The site on this target, a KaiC domain-containing protein from the DPANN group, posed a mixed chemical problem. Its strands and loops placed lysines and an arginine beside hydrophobic side chains and exposed backbone, so a binder had to accommodate charge, nonpolar surface and hydrogen bonding together. All structures and binding outcomes here were computed, and none came from an experiment.

Target sequence: MLKQKKNIPPKKRTKKDISEKSIENNNSMVRITSGIGNLDKLIEGGIEKNSTNLLVGGSGSGKSIFGMQFLVEGLEKGEKCLYVTFEEKKGKFFRHMKRFGWDLEAYEKKGLFTFLEYTPVKVKTMLEEGGGTVESIIRKQKTSRMVIDSITSFALLFDKELAKREAALGLFNLIEKWEVTSILTLEGKPLTGTELNSRTLEFESDSIISLYFLRHKHLRKRFIEVLKMRGTNHSKEIYRFIIGNKGVTVANKPTENPLNK

Starting design, an 88-residue minibinder: DEELERRIRRLFDYFLEEDPDLEDFFDEEDSLEIIFELFLQFVLDNDEDVLNTLLSDSSDEAFDRILNTFDFGRFIDAYREWRARRAQ

Predicted starting complex, target first:
């Protein structure tokens, strides 16, 4: 009997080579924790690292809280995080988020958190010139997580629907090159699989998460649904969520008929 | 006070009757009796508005006011902290 490790015939490795090819495809997926209670179990353990994730919801649905909570998860781990806004003032935003126990000023002083108040003119320049200030910060600091709040505000800079779509595509292409895990918020009506409005946005994002804020009898309730997550066997059901003193928490079980009248 | 605890129990039962999907936030390992014990402690320790209302008024109208204003999310946060400590 001959051929140990160095002496063992590689023929048995041929069948493993086919398995290794499949494993290599699966092993390319790295997931980061979302920071959203009970969400990660619905999406195979977390958000794909360096993915671009679309968060869609109407007024009061909790988009900004969800986005900031995602960044806080990174900040608590020592990651560099960036919040880009077109509509918020730093002072008011920091006070609002402090009610969830998130001292953003402290993270900022540690050099972990950056908050950018962006203007419409700077956004157009960023698209034309390849990222501008946002890209410079991301590359210098090696930013791990980013939120852009809101892509709706970004789209308003453009006159025609075609121009809005092209600008959104340009932005997605830039973000993909930055190797940052991103959440982009979008103001809109509650979305279902049959009511998605933009085929281009669906194709370009790695995931779509929909937040609902609906009156159900005499109560207003919040619901979450993962509409799409590329390469992920995500839950196909709708879950209730609550916003508490520590942010968003998703229910352990799906809710029955959450969108019925 | 035994009367206050009984009113808090009635409030808890009222919440589950009026909004049954609140149970979707609880782990199946935890009985509703355990959940009630945590709710009782939470209200006694943290929610002066509920306590003040229940001391003076135990009507269904009072329960409706509490249901419509109660920050159940704070209770869920406390429940999750309690579960996290048990898992350590």
């Amino acid at each position: 009997m001959l051929k140990q490790k160095k002496n063992i015939p590689p023929k048995k490795r041929t069948k493993k080579d086919i398995s290794e090819k499949s494993i290599e495809n699966n092993n390319s997926m790295v997931r980061i924790t979302s920071g959203i209670g009970n969400l990660d179990k619905l999406i195979e353990g977390g958000i794909e690292k360096n993915s671009t994730n679309l968060l869609v919801g109407g007024s009061g649905s909790g988009k900004s809280i969800f986005g900031m909570q995602f960044l806080v998860e990174g900040l608590e781990k020592g990651e560099k995080c960036l919040y880009v806004t077109f509509e918020e003032k730093k002072g008011k935003f920091f006070r609002h988020m402090k009610r969830f126990g998130w001292d953003l000023e402290a993270y900022e002083k540690k050099g972990l958190f950056t908050f950018l108040e962006y203007t419409p003119v700077k956004v157009k320049t960023m698209l034309e010139e390849g990222g501008g200030t946002v890209e410079s910060i991301i590359r210098k600091q090696k930013t791990s997580r980013m939120v852009i709040d809101s892509i709706t505000s970004f789209a308003l800079l453009f006159d025609k629907e075609l121009a809005k779509r092209e600008a959104a595509l340009g932005l997605f292409n830039l973000i993909e090159k930055w190797e940052v895990t991103s959440i982009l918020t979008l103001e809109g009506k509650p979305l279902t699989g049959t009511e998605l409005n933009s085929r281009t946005l669906e194709f370009e994002s790695d995931s779509i998460i929909s937040l609902y804020f609906l009156r159900h009898k005499h109560l207003r309730k919040r619901f979450i649904e993962v509409l799409k997550m590329r390469g992920t066997n995500h839950s196909k059901e709708i879950y209730r969520f609550i916003i508490g003193n520590k942010g968003v928490t998703v229910a352990n079980k799906p809710t029955e008929n959450p969108l019925n009248k | 006070d035994e009367e206050l605890e009984r009113r808090i129990r009635r409030l808890f039962d009222y919440f589950l009757e009026e909004d049954p999907d609140l149970e979707d936030f609880f782990d199946e390992e935890d009985s509703l009796e355990i959940i009630f014990e945590l709710f009782l402690q939470f209200v006694l320790d943290n929610d002066e508005d509920v306590l003040n209302t229940l001391l003076s008024d135990s009507s269904d109208e009072a329960f409706d006011r509490i249901l419509n204003t109660f920050d159940f999310g704070r209770f869920i946060d406390a429940y999750r902290e309690w579960r996290a400590r048990r898992a350590q």

Each trial was made on the best design so far, called the current lead. Substitutions always refer to the binder.

## Trial 1: positions 19 and 81

Changing aspartate 19 to asparagine and glutamate 81 to lysine sent predicted binding sharply downward. Loop residue Asp19 had formed salt bridges with target Lys221 and Arg240, and Glu81 in helix 6 with target Lys246. The variant could not be placed reliably. Neutralizing one acid and reversing the other probably suited this basic surface poorly, though their effects were not separated.

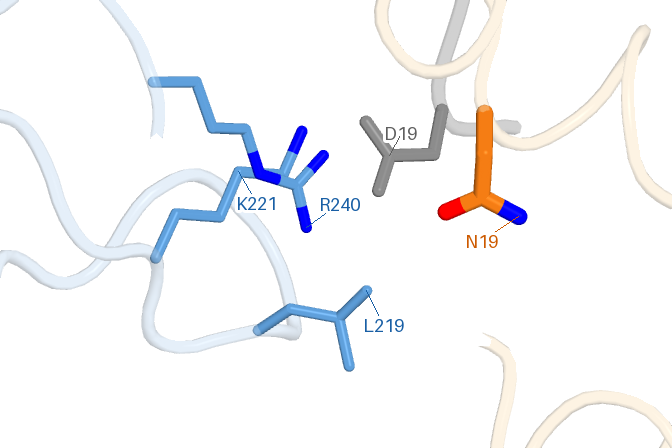
Aspartate 19 to asparagine near target Leu219, Lys221 and Arg240, with the old side chain gray, the new one orange and the target blue. Here and below, any dashes link polar atoms that lie close in one sampled model; the discussion ignores those that don't recur across predictions.

## Trial 2: positions 22, 28 and 80

Swapping leucine 22 to histidine, glutamate 28 to valine and arginine 80 to glutamine left a weaker predicted binder. Binder Leu22 had grazed target Arg240 and Ile242, Glu28 had paired with target Lys253, and Arg80 had hydrogen-bonded to target Asn38 while resting on Thr249. No dependable pose emerged, and any of the three could have been responsible.

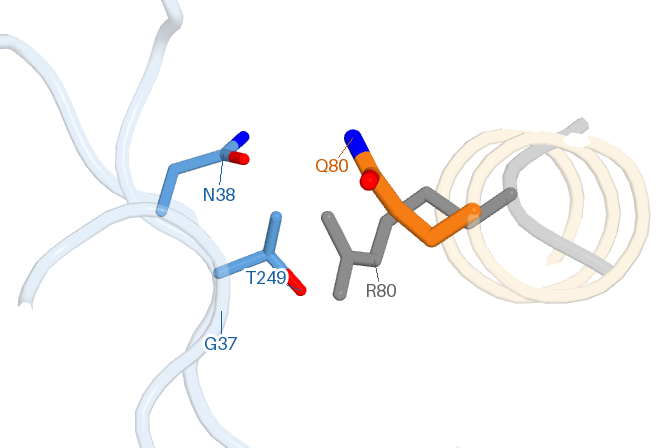
Arginine 80 to glutamine near target Gly37, Asn38 and Thr249.

## Trial 3: position 28

Versus the current lead, glutamate 28 to tyrosine was predicted to bind worse. This loop glutamate had lain against target Lys253 and formed a salt bridge with it, whereas the variant had no trustworthy placement. Since the substitution stood alone, it suggested that an acid suited this lysine better than a neutral ring.

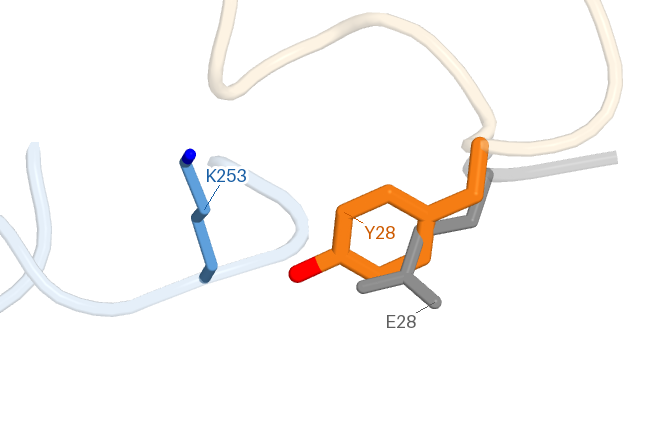
Glutamate 28 to tyrosine beside target Lys253.

## Trial 4: positions 21 and 22

The modelled effect of aspartate 21 to asparagine with leucine 22 to methionine was a large reduction in binding. In helix 2, Asp21 had paired with target Lys221 and leaned on Arg240, while Leu22 made only glancing contact. The new pose was uncertain. Asparagine may have surrendered the salt bridge without adding useful surface, but methionine could also have contributed.

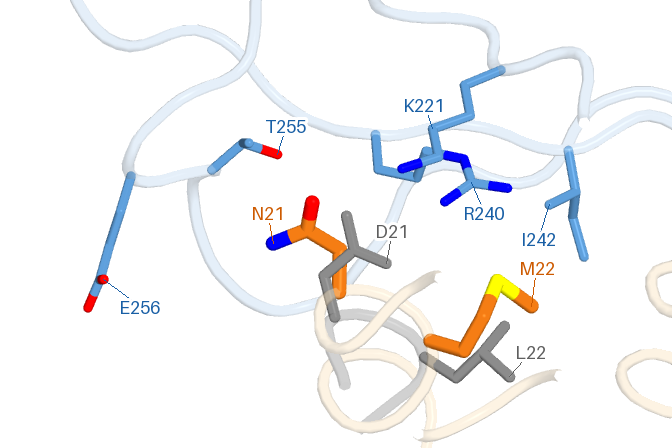
Aspartate 21 to asparagine and leucine 22 to methionine near target Lys221, Arg240 and Ile242.

## Trial 5: positions 21 and 27

With aspartate 21 to glutamate and aspartate 27 to arginine, predicted binding fell steeply. Position 21 kept its charge near target Lys221 but grew longer, and loop position 27, which had only brushed target Asn252, turned positive. No convincing complex formed in the model. Altered reach or repulsion from the basic site were both plausible causes.

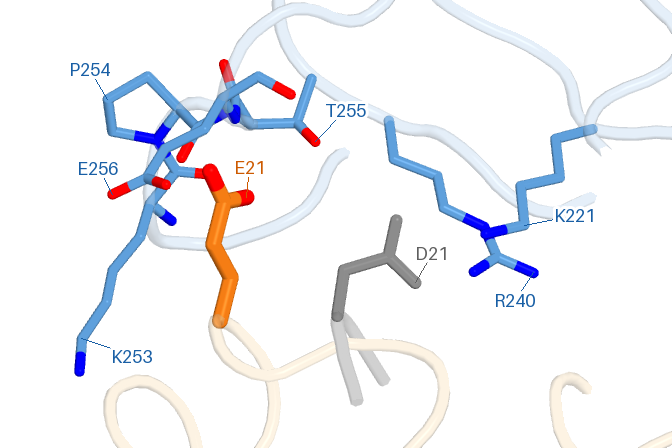
Aspartate 21 to glutamate, laid onto the earlier design's pose, near target Lys221, Arg240 and Thr255.

## Trial 6: positions 29, 45 and 72

Introducing glutamate 29 to aspartate, aspartate 45 to glutamate and phenylalanine 72 to methionine gave a stronger predicted binder. Positions 29 and 45 had no persistent target contact before or after. In helix 6, Phe72 had scarcely reached target Ile242, whereas Met72 packed against it. A flexible nonpolar chain may have fitted this branched residue better, although it was not tested alone. All three substitutions entered the current lead.

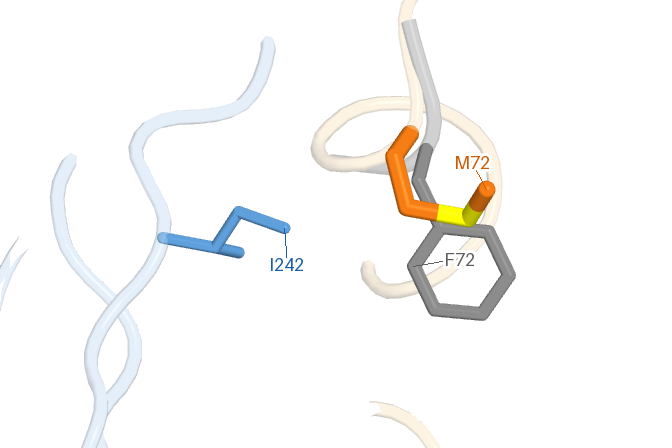
Phenylalanine 72 to methionine beside target Ile242.

## Trial 7: positions 22 and 80

Against the current lead, leucine 22 to valine with arginine 80 to proline was expected to bind far worse. Leu22 had skimmed target Arg240, and Arg80 had rested on target Thr249. The variant found no reliable pose. Proline lacks a backbone amide hydrogen and may have distorted helix 6, while the shorter valine may have loosened the binder's own packing.

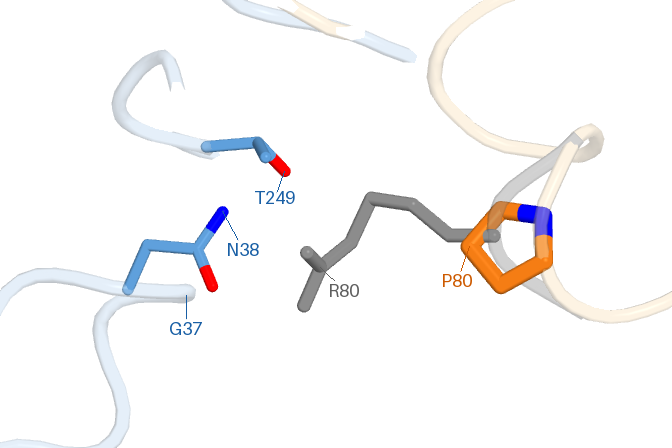
Arginine 80 to proline near target Gly37, Asn38 and Thr249.

## Trial 8: positions 21 and 81

The effect of aspartate 21 to tryptophan with glutamate 81 to aspartate was an improvement in predicted binding. Trp21 gave up a salt bridge to target Lys221 and a hydrogen bond to Thr255, but packed against both, along with His216, Phe223 and Arg240. Asp81 preserved the salt bridge to target Lys246.

Nearby, binder Asp19 lost its Lys221 salt bridge and Leu219 contact, while binder Glu17 and Glu18 gained hydrogen bonds along target Lys217 to Leu219. Position 21 therefore did not require an acid, and broad aromatic contact plausibly compensated. Both substitutions were carried forward, with their shares unresolved.

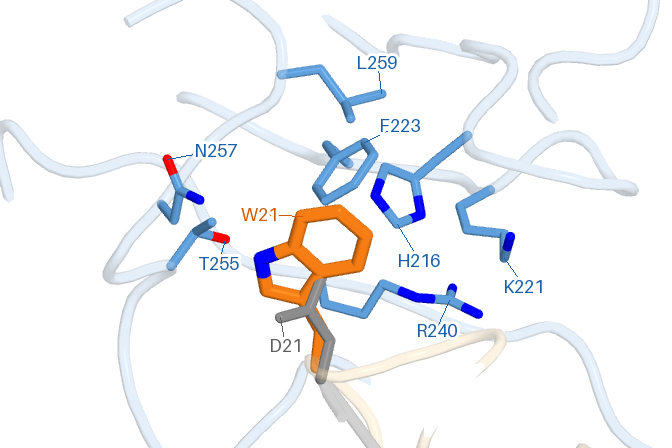
Aspartate 21 to tryptophan among target His216, Lys221, Phe223, Arg240 and Thr255.

## Trial 9: position 68

Asparagine 68 to glutamine moved predicted binding upward and joined the current lead. Both amides, in helix 5, made only marginal contact with target Leu219, so local contacts did not explain the gain. Binder Glu18 newly packed against target Lys221, hinting at an indirect adjustment.

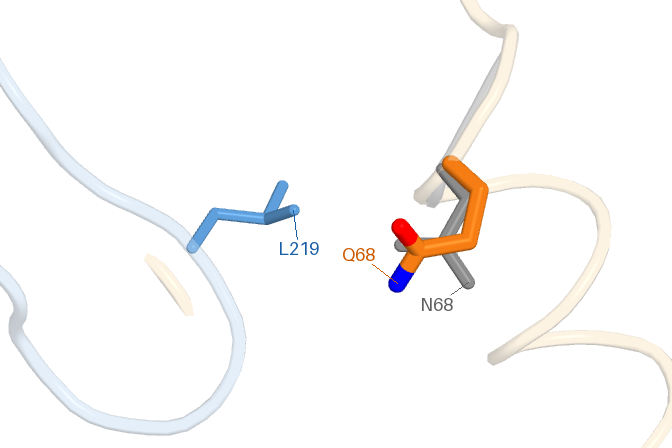
Asparagine 68 to glutamine beside target Leu219.

## Trial 10: positions 25, 26 and 67

Swapping phenylalanine 25 to tyrosine, phenylalanine 26 to valine and leucine 67 to valine left a much weaker predicted binder. Phe25 had nestled against target Arg240 to Ile242 and Thr249 to Ala251, with a backbone hydrogen bond to Asn252. Phe26 had been peripheral, and Leu67 had covered target Leu219. The variant could not be positioned with confidence. A hydroxyl may have fitted poorly in the largely nonpolar Phe25 site, but the two smaller side chains were also suspects.

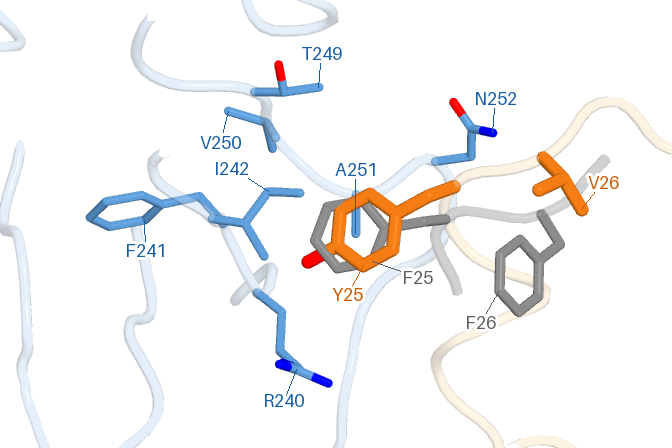
Phenylalanine 25 to tyrosine and phenylalanine 26 to valine near target Arg240, Ile242, Val250 and Asn252.

## Trial 11: positions 25, 77 and 80

Versus the current lead, phenylalanine 25 to tyrosine, aspartate 77 to alanine and arginine 80 to histidine together were predicted to bind far worse. Asp77 had hydrogen-bonded to the backbone of target Asn245 and Lys246, which an alanine side chain cannot do, and Arg80 had lain on target Thr249. The pose was again unresolved. Tyrosine at 25 had now featured in two losses, though never alone.

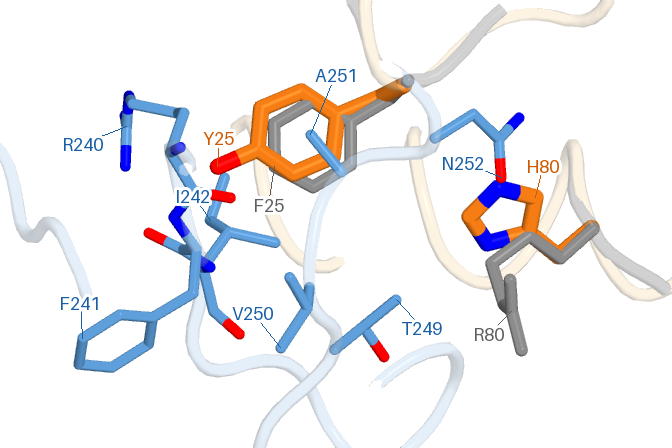
Phenylalanine 25 to tyrosine and arginine 80 to histidine, laid onto the earlier design's pose, near target Ile242, Thr249 and Val250.

## Trial 12: positions 67, 77 and 80

The computed effect of leucine 67 to isoleucine, aspartate 77 to glutamate and arginine 80 to glutamine was a large reduction in binding. Glu77 kept the backbone hydrogen bonds and packed along target Gly244 to Lys246. However, Ile67 lost target Leu219, Gln80 only grazed target Asn38 and Thr249, and binder Met72 came away from target Ile242. Binder Glu18 gained contact with Leu219 but lost a hydrogen bond to His216. Poorer packing overall was a likely explanation.

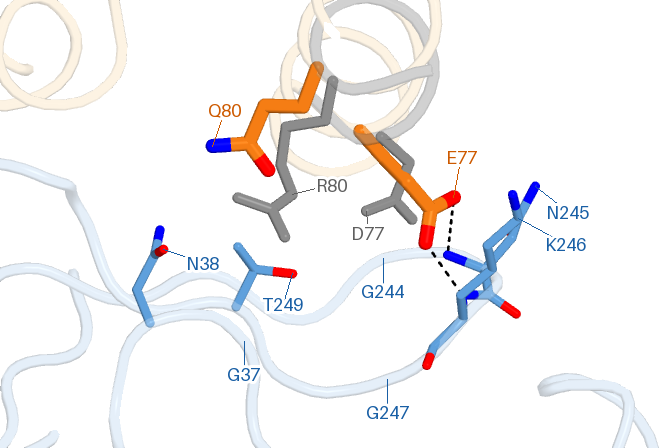
Aspartate 77 to glutamate and arginine 80 to glutamine near target Asn38, Asn245, Lys246 and Thr249.

## Trial 13: positions 18 and 80

With glutamate 18 to methionine and arginine 80 to alanine, predicted binding dropped sharply. At the end of helix 1, Glu18 had hydrogen-bonded to target His216, His218 and Leu219 and formed a salt bridge with Lys221. Met18 kept a backbone bond to Lys221 and touched Lys217, but had no carboxylate to sustain the network. Ala80 made no lasting contact, and binder Phe25 also lost target Thr249. Either change could have driven the decline.

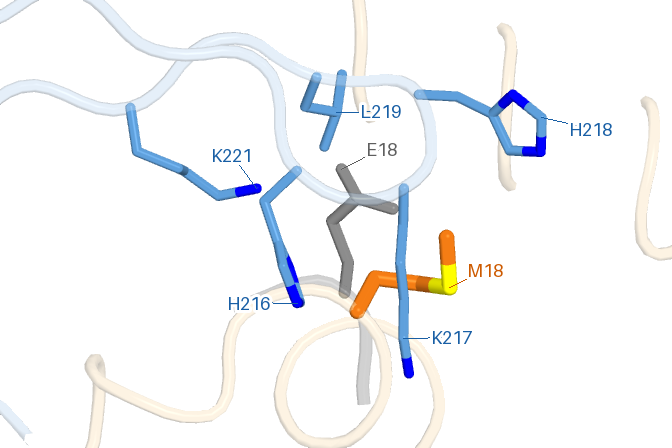
Glutamate 18 to methionine beside target His216, Lys217, His218, Leu219 and Lys221.

## Trial 14: positions 24, 61 and 86

Introducing aspartate 24 to asparagine, glutamate 61 to alanine and arginine 86 to alanine produced a stronger predicted binder, and all three were retained. Asn24 kept its backbone pairing with target Asn252 and Lys253 and added a hydrogen bond to the backbone of Pro254, as an amide donor can. Position 61 stayed out of contact, while Ala86 newly packed on target Pro10.

The pose shifted, bringing binder Glu37 and Trp82 against target Ile8, while binder Glu18 lost its bond to His216. The wider interface may have helped, but no single substitution could be credited.

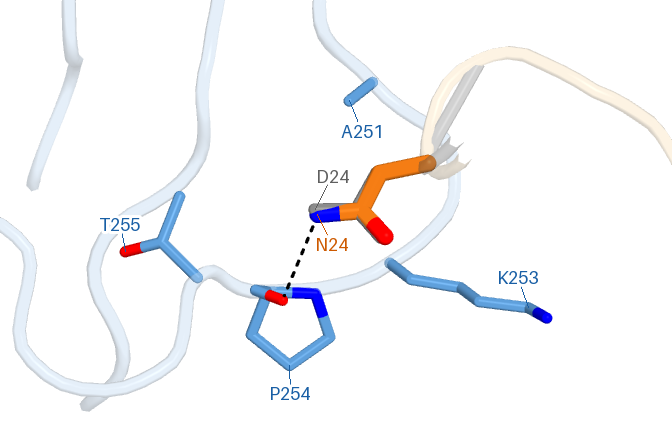
Aspartate 24 to asparagine, with the old binder laid onto the new pose, near target Lys253, Pro254 and Thr255.

## Trial 15: position 17

Compared with the current lead, glutamate 17 to glycine was predicted to bind far worse. The backbone hydrogen bond to target Lys217 survived, and binder Phe15 gained contact with target Leu219. Yet binder Glu18, Pro20 and Glu37 lost their packing on target Lys221, His216 and Ile8, respectively. Glycine's flexibility may have unsettled helix 1 and its neighbors.

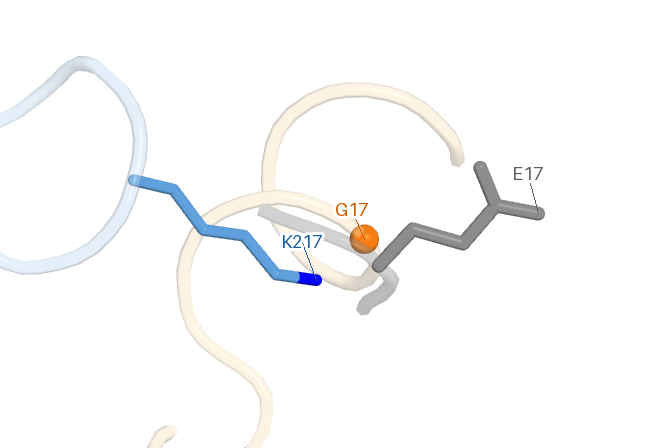
Glutamate 17 to glycine beside target Lys217.

## The best design

The design from trial 14 was best overall, carrying the substitutions from trials 6, 8, 9 and 14. It had a confidently modelled interface and was predicted to bind far better than the start.

Final sequence: DEELERRIRRLFDYFLEEDPWLENFFDEDDSLEIIFELFLQFVLENDEDVLNTLLSDSSDAAFDRILQTFDMGRFIDAYRDWRARAAQ

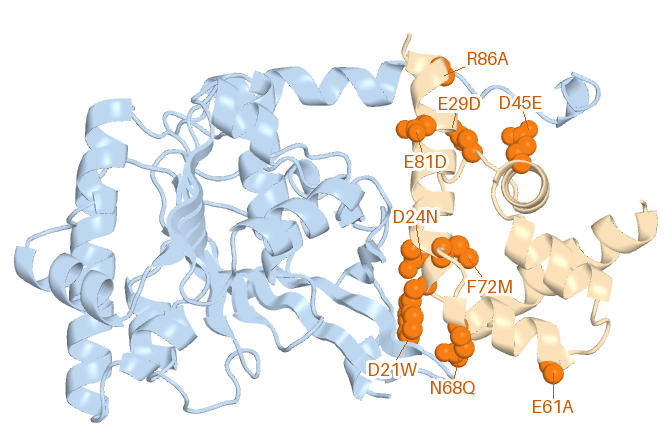
The final complex, with the target pale blue, the binder pale orange and side chains that differ from the start as orange spheres.

## What the target favored

The predictions favored nonpolar contacts bordered by acids. Binder Trp21 spread across target His216, Phe223 and Arg240, Phe25 sat against Ile242 and Val250, Leu67 covered Leu219, and Met72 met Ile242. Acids at binder positions 18, 19, 28 and 81 faced target Lys221, Arg240, Lys253 and Lys246, respectively. Asn24 and Asp77 bonded to exposed target backbone, long Arg80 reached Thr249, and Trp82 and small Ala86 met the target's Ile8 to Pro10 loop.

The clearest things to avoid, each tested alone, were glycine at 17 and tyrosine at 28. The predictions also disfavored designs with tyrosine at 25, lysine at 81, neutral residues at 18 or 19, or replacements for Leu22, Leu67, Asp77 or Arg80, although those changes were only seen in combinations.